# Side-chain swaps in a nanobody designed against methylated-DNA--protein-cysteine methyltransferase

The target was methylated-DNA--protein-cysteine methyltransferase from Enterococcaceae, possibly a single domain of it.

Target sequence: MPLTYNINHLFLDIEQTDQKISHIHFIDPLDVINTTKPTDSTISQCLKELQEYLSHQREQFTVPLDLSIGTSFQQNVWRALLDIPYGQTCSYKDIARKINQPKAYQAVGQACKKNPIPIIIPCHRVISQSGQLTGYFGTSEFGLRIKQSLITLEKGNHE

Starting nanobody (VHH), numbered sequentially rather than by an antibody scheme: QVQLVESGGGLVQSGDSLRLSCTASGRTIAGFDMGWYRQAPGKRRELVADILIFGGTTYADSVKGRFTISRDNTKDTVYLQMNSLKPEDTAVYYCNAQSVFRPEDYWGKGTQVTVSS

All structures and binding effects below were computed, and only experiments could confirm them.

## Trial 1: p.Val100Tyr

When p.Val100Tyr was applied to the starting design, contact with the target was predicted to weaken greatly. The binder's Val100, in CDR3, had rested against Arg145 and Ile146 on a target helix. With tyrosine there, no reliable binding arrangement emerged. A large phenolic ring may have been hard to fit where a compact valine had sat. The starting design remained the reference, the best design so far and the basis for the next swap.

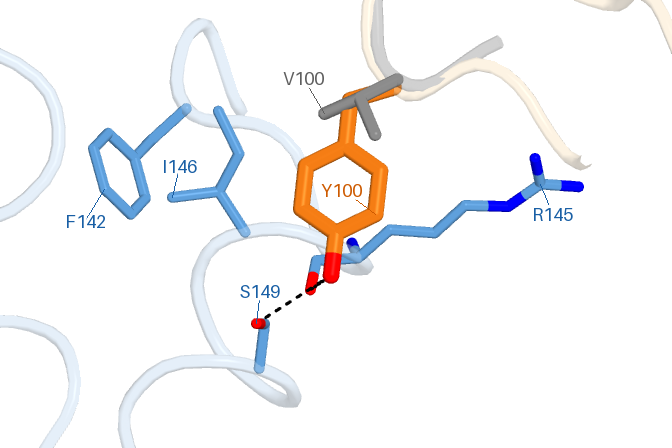
The p.Val100Tyr swap beside target Phe142, Arg145, Ile146 and Ser149, with the old side chain in gray, the new one in orange and target residues in blue. Only one of the repeated predictions is pictured each time, with dashes for its possible hydrogen bonds; the text goes by what most predictions agree on, which may be fewer bonds.

## Trial 2: p.Leu52Asn and p.Gln98Glu

The predicted effect of p.Leu52Asn with p.Gln98Glu on affinity was beneficial. In CDR2, Leu52 had lain against the target's Gln148, Ser149 and Thr152. Asn52 touched only Ser149, but formed a hydrogen bond to its backbone. In CDR3, Gln98 had been hydrogen-bonded to the target's Arg145, whereas Glu98 made a salt bridge with it while still packing against it. The binder's unchanged Asp33 also gained a salt bridge to Arg145.

Both swaps made chemical sense, since an amide suits a polar stretch of helix and a carboxylate complements arginine. Neither was tested alone, so the gain could not be divided between them. Both were carried into the new reference.

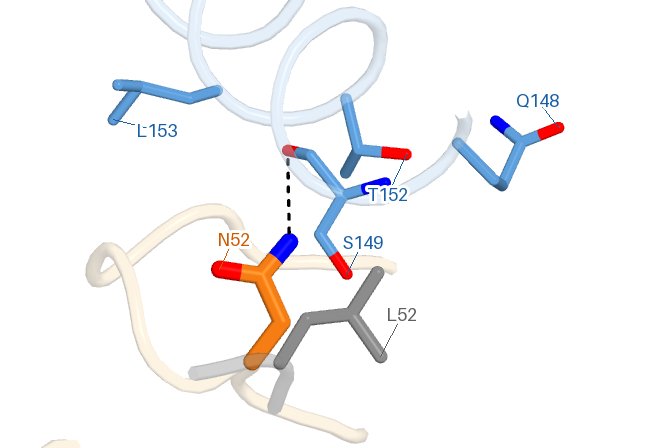
The p.Leu52Asn swap with target Gln148, Ser149, Thr152 and Leu153.

## Trial 3: p.Pro103Leu

Edited by p.Pro103Leu, the binder was expected to bind more strongly. Pro103, in CDR3, had no persistent contact with the target in the reference, and Leu103 only grazed the target's Glu141. Elsewhere, the binder's Ala30 settled against target Pro29, and its framework residue Asn73 gained a hydrogen bond to the backbone of target Asn8. Removing proline's backbone constraint may have let the binder seat itself differently, as leucine's own contact seemed too small to account for the gain. The swap was retained.

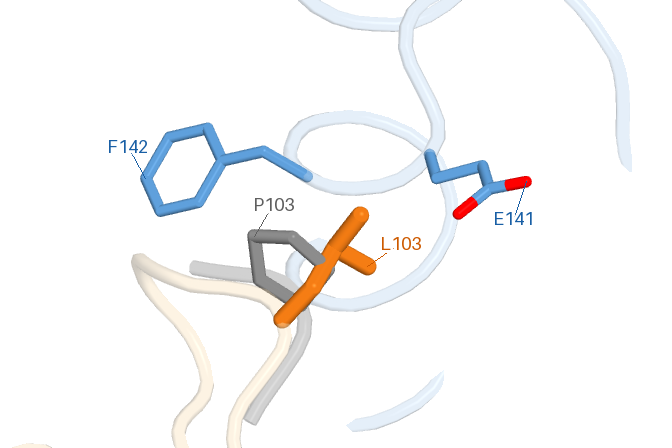
The p.Pro103Leu swap near target Glu141 and Phe142.

## Trial 4: p.Val100Tyr

When p.Val100Tyr was applied to this newer reference, contact with the target was predicted to weaken. Val100 had been touching the target's Phe142 and Ile146. Tyr100 kept these partners, extended to Arg145 and Ser149, and hydrogen-bonded to Ser149. However, the binder's Asn73 lost its hydrogen bond to target Asn8.

Tyrosine had thus fared poorly in both backgrounds, even though it made additional contacts here. Accommodating the ring plausibly shifted the binder at a cost to the rest of the interface. Valine was kept.

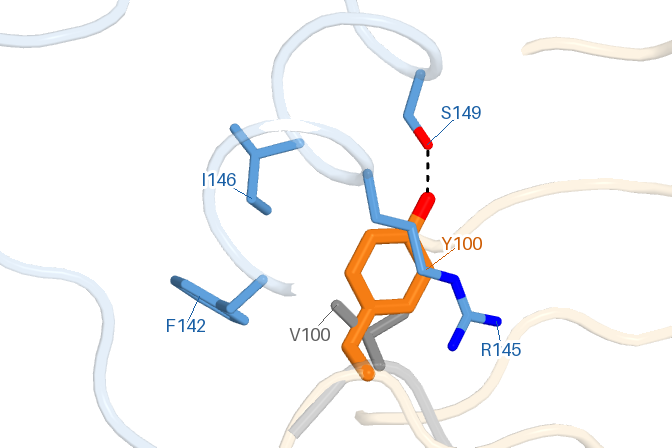
The p.Val100Tyr swap among target Phe142, Arg145, Ile146 and Ser149.

## Trial 5: p.Arg27Gly

The computed effect of p.Arg27Gly on affinity was favorable. Arg27, in CDR1, had leaned on the target's Leu30, while Gly27 made no lasting contact. The binder's Ala30 also parted from target His9. Since contacts were only lost, they did not explain the improvement. Glycine may have allowed CDR1 a more comfortable conformation, but this was conjecture. The variant became the reference.

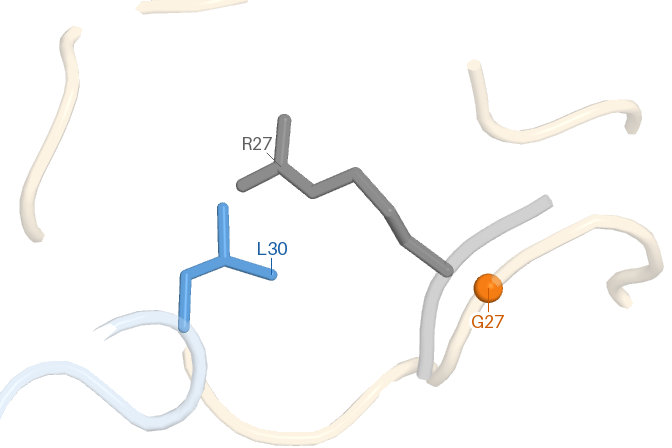
The p.Arg27Gly swap next to target Leu30.

## Trial 6: p.Phe101Met and p.Arg102Leu

With p.Phe101Met and p.Arg102Leu, the binder was predicted to bind far less strongly. In the reference, these CDR3 neighbors shared a stretch of the target. Phe101 lay against Phe26, Ile27, Asp28, Pro29 and Phe142, and Arg102 formed salt bridges with Asp28 and Asp31 while resting on Leu30. The variant could not be placed on the target with confidence. It lacked both the flat aromatic ring and the positive charge, and either loss could have been responsible. Neither swap was adopted.

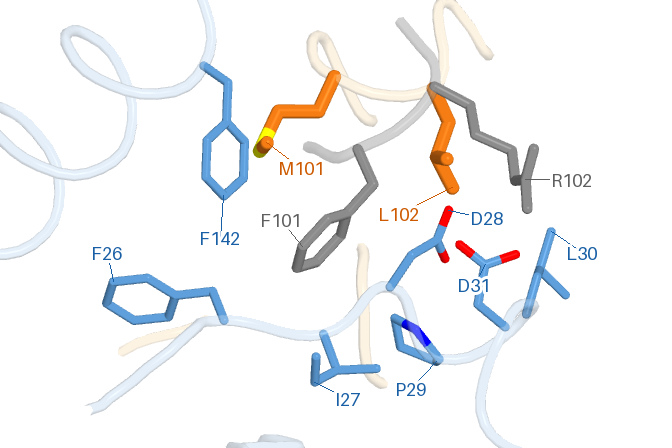
The p.Phe101Met and p.Arg102Leu variant laid onto the reference pose, with target Phe26 to Asp31 and Phe142.

## Trial 7: p.Phe101Asn

When p.Phe101Asn was applied alone, the modelled interaction weakened sharply. The binder's Phe101 had spanned the target's Phe26 to Pro29 segment and Phe142, and with asparagine no dependable complex was obtained. A small polar amide was probably a poor substitute for a ring on this largely nonpolar surface. Because Arg102 was still present, the trial indicated that position 101 mattered in its own right. The reference was unchanged.

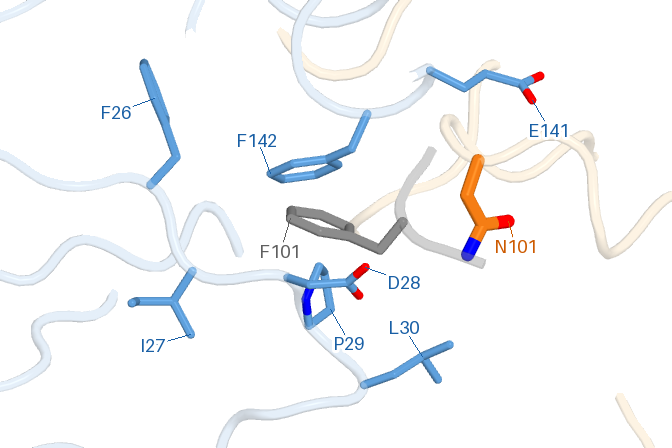
The p.Phe101Asn swap with target Phe26 to Leu30, Glu141 and Phe142.

## Trial 8: p.Val100Thr

The expected effect of p.Val100Thr on affinity was detrimental. In this reference, Val100 contacted the target's Phe142 and Arg145, whereas Thr100 contacted Phe142 and Ile146. Threonine resembles valine in shape but replaces a methyl group with a hydroxyl, which gained no hydrogen bond to the target. Taken with the tyrosine trials, this suggested a site suited to a side chain that was both compact and nonpolar. Val100 stayed in place.

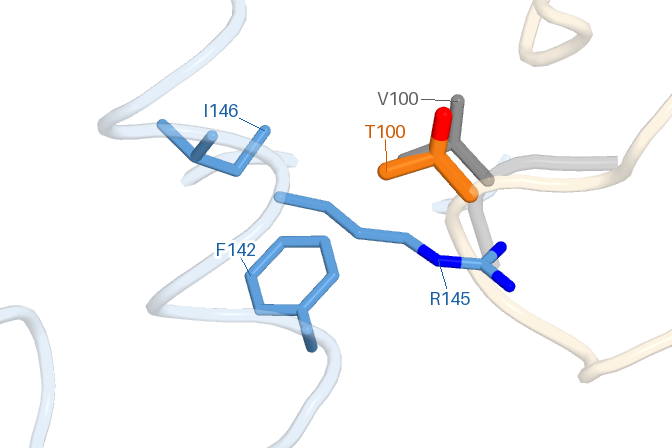
The p.Val100Thr swap against target Phe142, Arg145 and Ile146.

## Trial 9: p.Gly56Met

Edited by p.Gly56Met, the binder was expected to bind much less strongly. Gly56, in CDR2, had only brushed the target's Thr152 and Leu153, and the methionine variant yielded no trustworthy pose. The loop may have passed too close to the target helix to admit a side chain, or it may have needed a backbone shape that glycine adopts most easily. The swap was discarded.

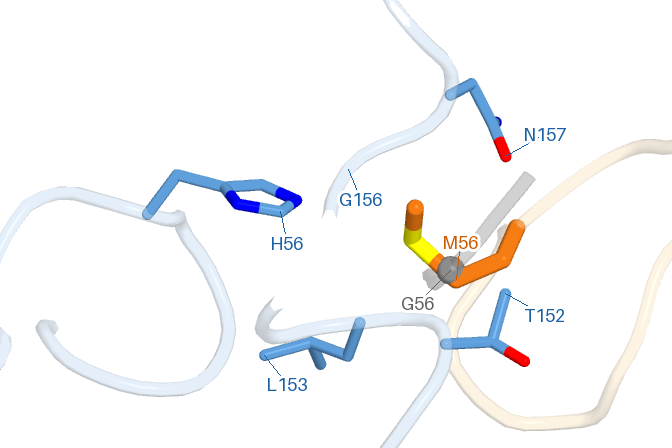
The p.Gly56Met swap near target His56, Thr152, Leu153, Gly156 and Asn157.

## Trial 10: p.Gly56Val

When p.Gly56Val was applied, contact with the target was predicted to weaken markedly. Val56 packed against the target's Thr152 and Leu153, which glycine had scarcely reached, and the binder's Val100 gained contact with target Ile146. In exchange, the binder's Asn52 lost both its hydrogen bond and its packing with target Ser149, and its Phe54 lost touch with target Phe26.

The added side chain appeared to disturb its more important CDR2 neighbors, an interpretation that also fitted the methionine result. Glycine was retained.

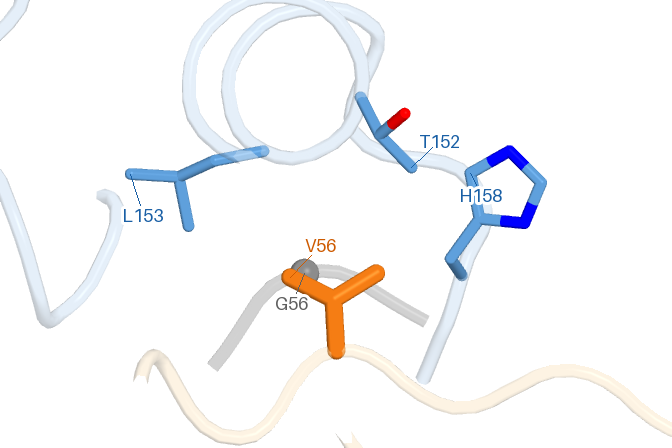
The p.Gly56Val swap with target Thr152, Leu153 and His158.

## Trial 11: p.Arg102Thr

The predicted effect of p.Arg102Thr on affinity was unfavorable. Arg102 had paired with the target's Asp28 and Asp31 and lain along Leu30, but Thr102 made only a glancing contact with Asp28. The losses spread through CDR3: backbone hydrogen bonds linking Glu98 and Ser99 with target Arg145 disappeared, as did the contact of Val100 with target Phe142. Short and uncharged, threonine was presumably unable to engage the acidic patch and steady the loop. The reference kept its arginine.

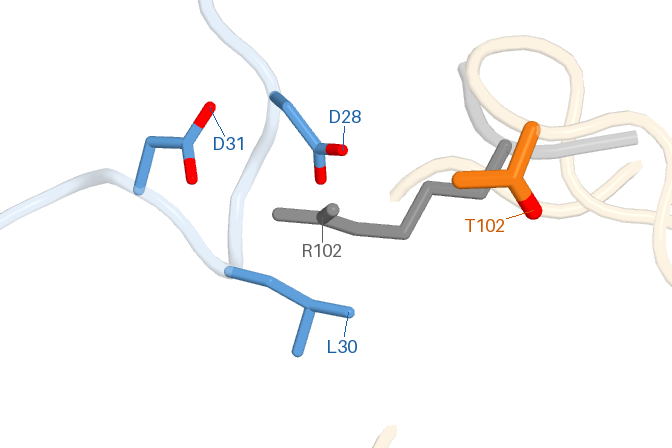
The p.Arg102Thr swap facing target Asp28, Leu30 and Asp31.

## Trial 12: p.Ile53Leu and p.Phe101Trp

With p.Ile53Leu and p.Phe101Trp, the binder was predicted to bind far less strongly. Ile53, in CDR2, had been in marginal contact with the target's Leu10 and Ile146, and Leu53 packed against Ile146. Trp101 touched the same target residues as phenylalanine had, and the binder's Leu103 moved onto target Glu141. Meanwhile, the backbone hydrogen bonds of binder Asn73 with target Asn8 and of binder Glu98 with target Arg145 were lost.

The larger indole or the altered branching at position 53 might have displaced the binder, but the contacts did not clearly explain so large a decline. Both swaps were dropped.

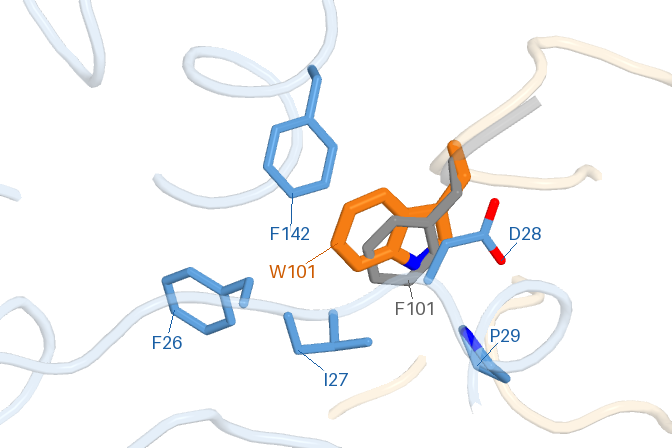
The p.Phe101Trp swap with target Phe26 to Pro29 and Phe142.

## Trial 13: p.Phe101Tyr and p.Arg102His

When p.Phe101Tyr and p.Arg102His were applied, the modelled strength of binding remained about the same. Tyr101 preserved phenylalanine's contacts with the target's Ile27, Asp28, Pro29 and Phe142, though not with Phe26. His102 gave up arginine's salt bridges, but hydrogen-bonded to target Asp28 and stayed against Leu30.

A six-membered aromatic ring followed by a residue able to bond to Asp28 therefore seemed sufficient, at least in this combination. With no clear gain, the reference stood.

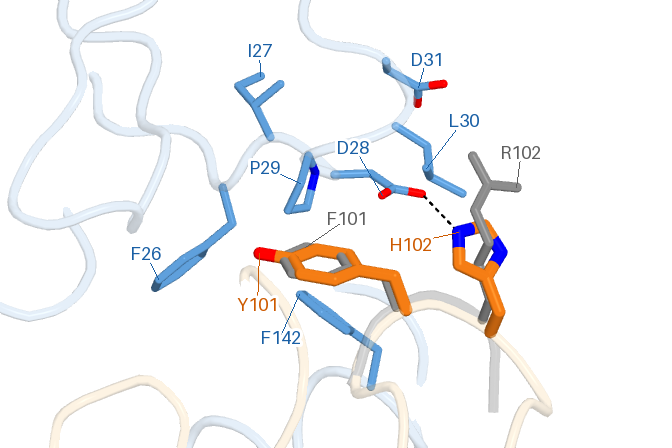
The p.Phe101Tyr and p.Arg102His swaps with target Phe26 to Asp31 and Phe142.

## Trial 14: p.Ile53Glu and p.Phe101Leu

The computed effect of p.Ile53Glu with p.Phe101Leu on affinity was strongly detrimental. Ile53 had sat at the edge of the target's Leu10 and Ile146, and Phe101 had covered the patch that includes target Phe26 and Phe142. No convincing bound arrangement was found for the variant. Glutamate would have brought a charge near nonpolar residues, while leucine lacked the ring's broad face, and their contributions could not be separated. Neither was carried forward.

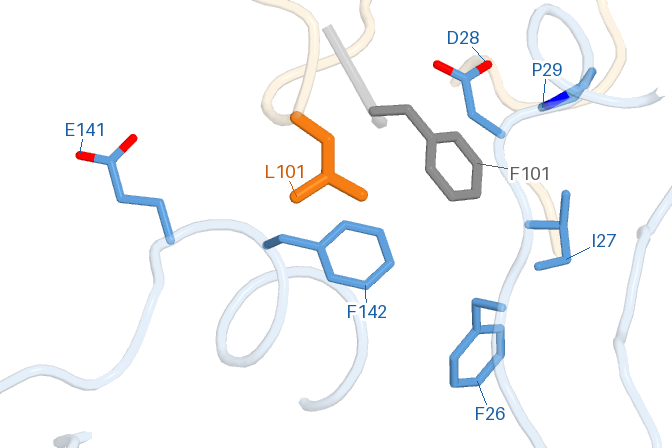
The p.Phe101Leu swap, with the variant laid onto the reference pose, beside target Phe26 to Pro29, Glu141 and Phe142.

## Trial 15: p.Phe54Thr

Edited by p.Phe54Thr, the binder was expected to bind much less strongly. Its Phe54, in CDR2, had occupied a largely hydrophobic pocket formed by the target's Leu10, Phe26, Leu54, Ile146, Ser149 and Leu150. With threonine, the position of the binder became uncertain. So small and polar a residue would probably have left the pocket mostly empty, removing an anchor. Phenylalanine was kept.

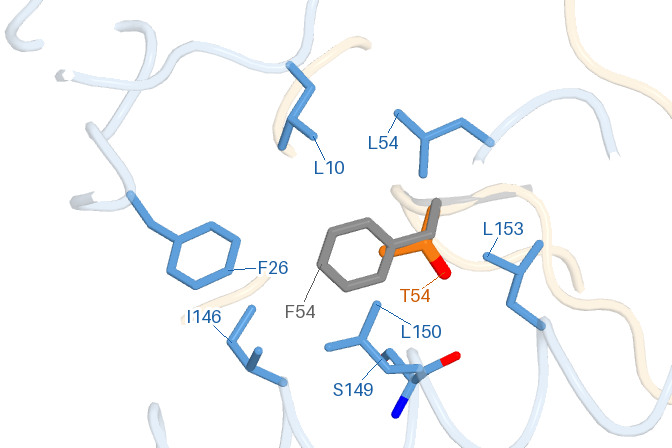
The p.Phe54Thr variant laid onto the reference pose, with target Leu10, Phe26, Leu54, Ile146, Ser149, Leu150 and Leu153.

## The final design

The best design was the reference established in trial 5, carrying p.Arg27Gly, p.Leu52Asn, p.Gln98Glu and p.Pro103Leu. It was predicted to bind far better than the starting nanobody, and its interface was modelled with confidence.

Final sequence: QVQLVESGGGLVQSGDSLRLSCTASGGTIAGFDMGWYRQAPGKRRELVADINIFGGTTYADSVKGRFTISRDNTKDTVYLQMNSLKPEDTAVYYCNAESVFRLEDYWGKGTQVTVSS

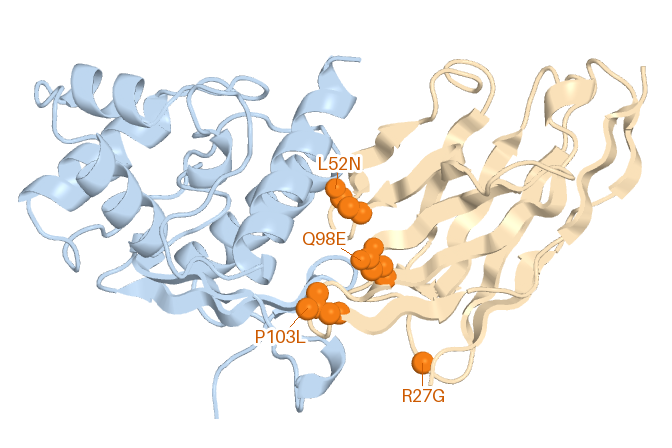
The whole final complex, with the target in pale blue, the binder in pale orange and the side chains that differ from the start as orange spheres.

## What the target wanted from a binder

The predictions favored aromatic anchors at binder positions 54 and 101. Phe54 filled the pocket lined by target Leu10, Phe26, Ile146 and Leu150, and Phe101 covered the surface between the target's Phe26 to Pro29 segment and Phe142. Tyrosine was tolerated at 101 alongside His102. Methionine, leucine and tryptophan at 101 fared badly, although each was accompanied by another swap.

Around these anchors, the models favored complementary polar groups. Binder Asp33 and Glu98 met target Arg145, and binder Asn52 bonded to the backbone of target Ser149, with the swaps at 52 and 98 supported only as a pair. Position 102 suited a side chain able to bond to target Asp28, with arginine also reaching Asp31. Glycine at 27 and leucine at 103 were preferred to the original residues despite making little or no contact.

The predictions argued against small polar residues at 54 or 101, threonine at 102, bulk or polarity in place of Val100, and added side chains at Gly56. They gave no support for changing Ile53, which was never varied alone. Extra contact at one position was not enough when hydrogen bonds elsewhere in the interface were lost.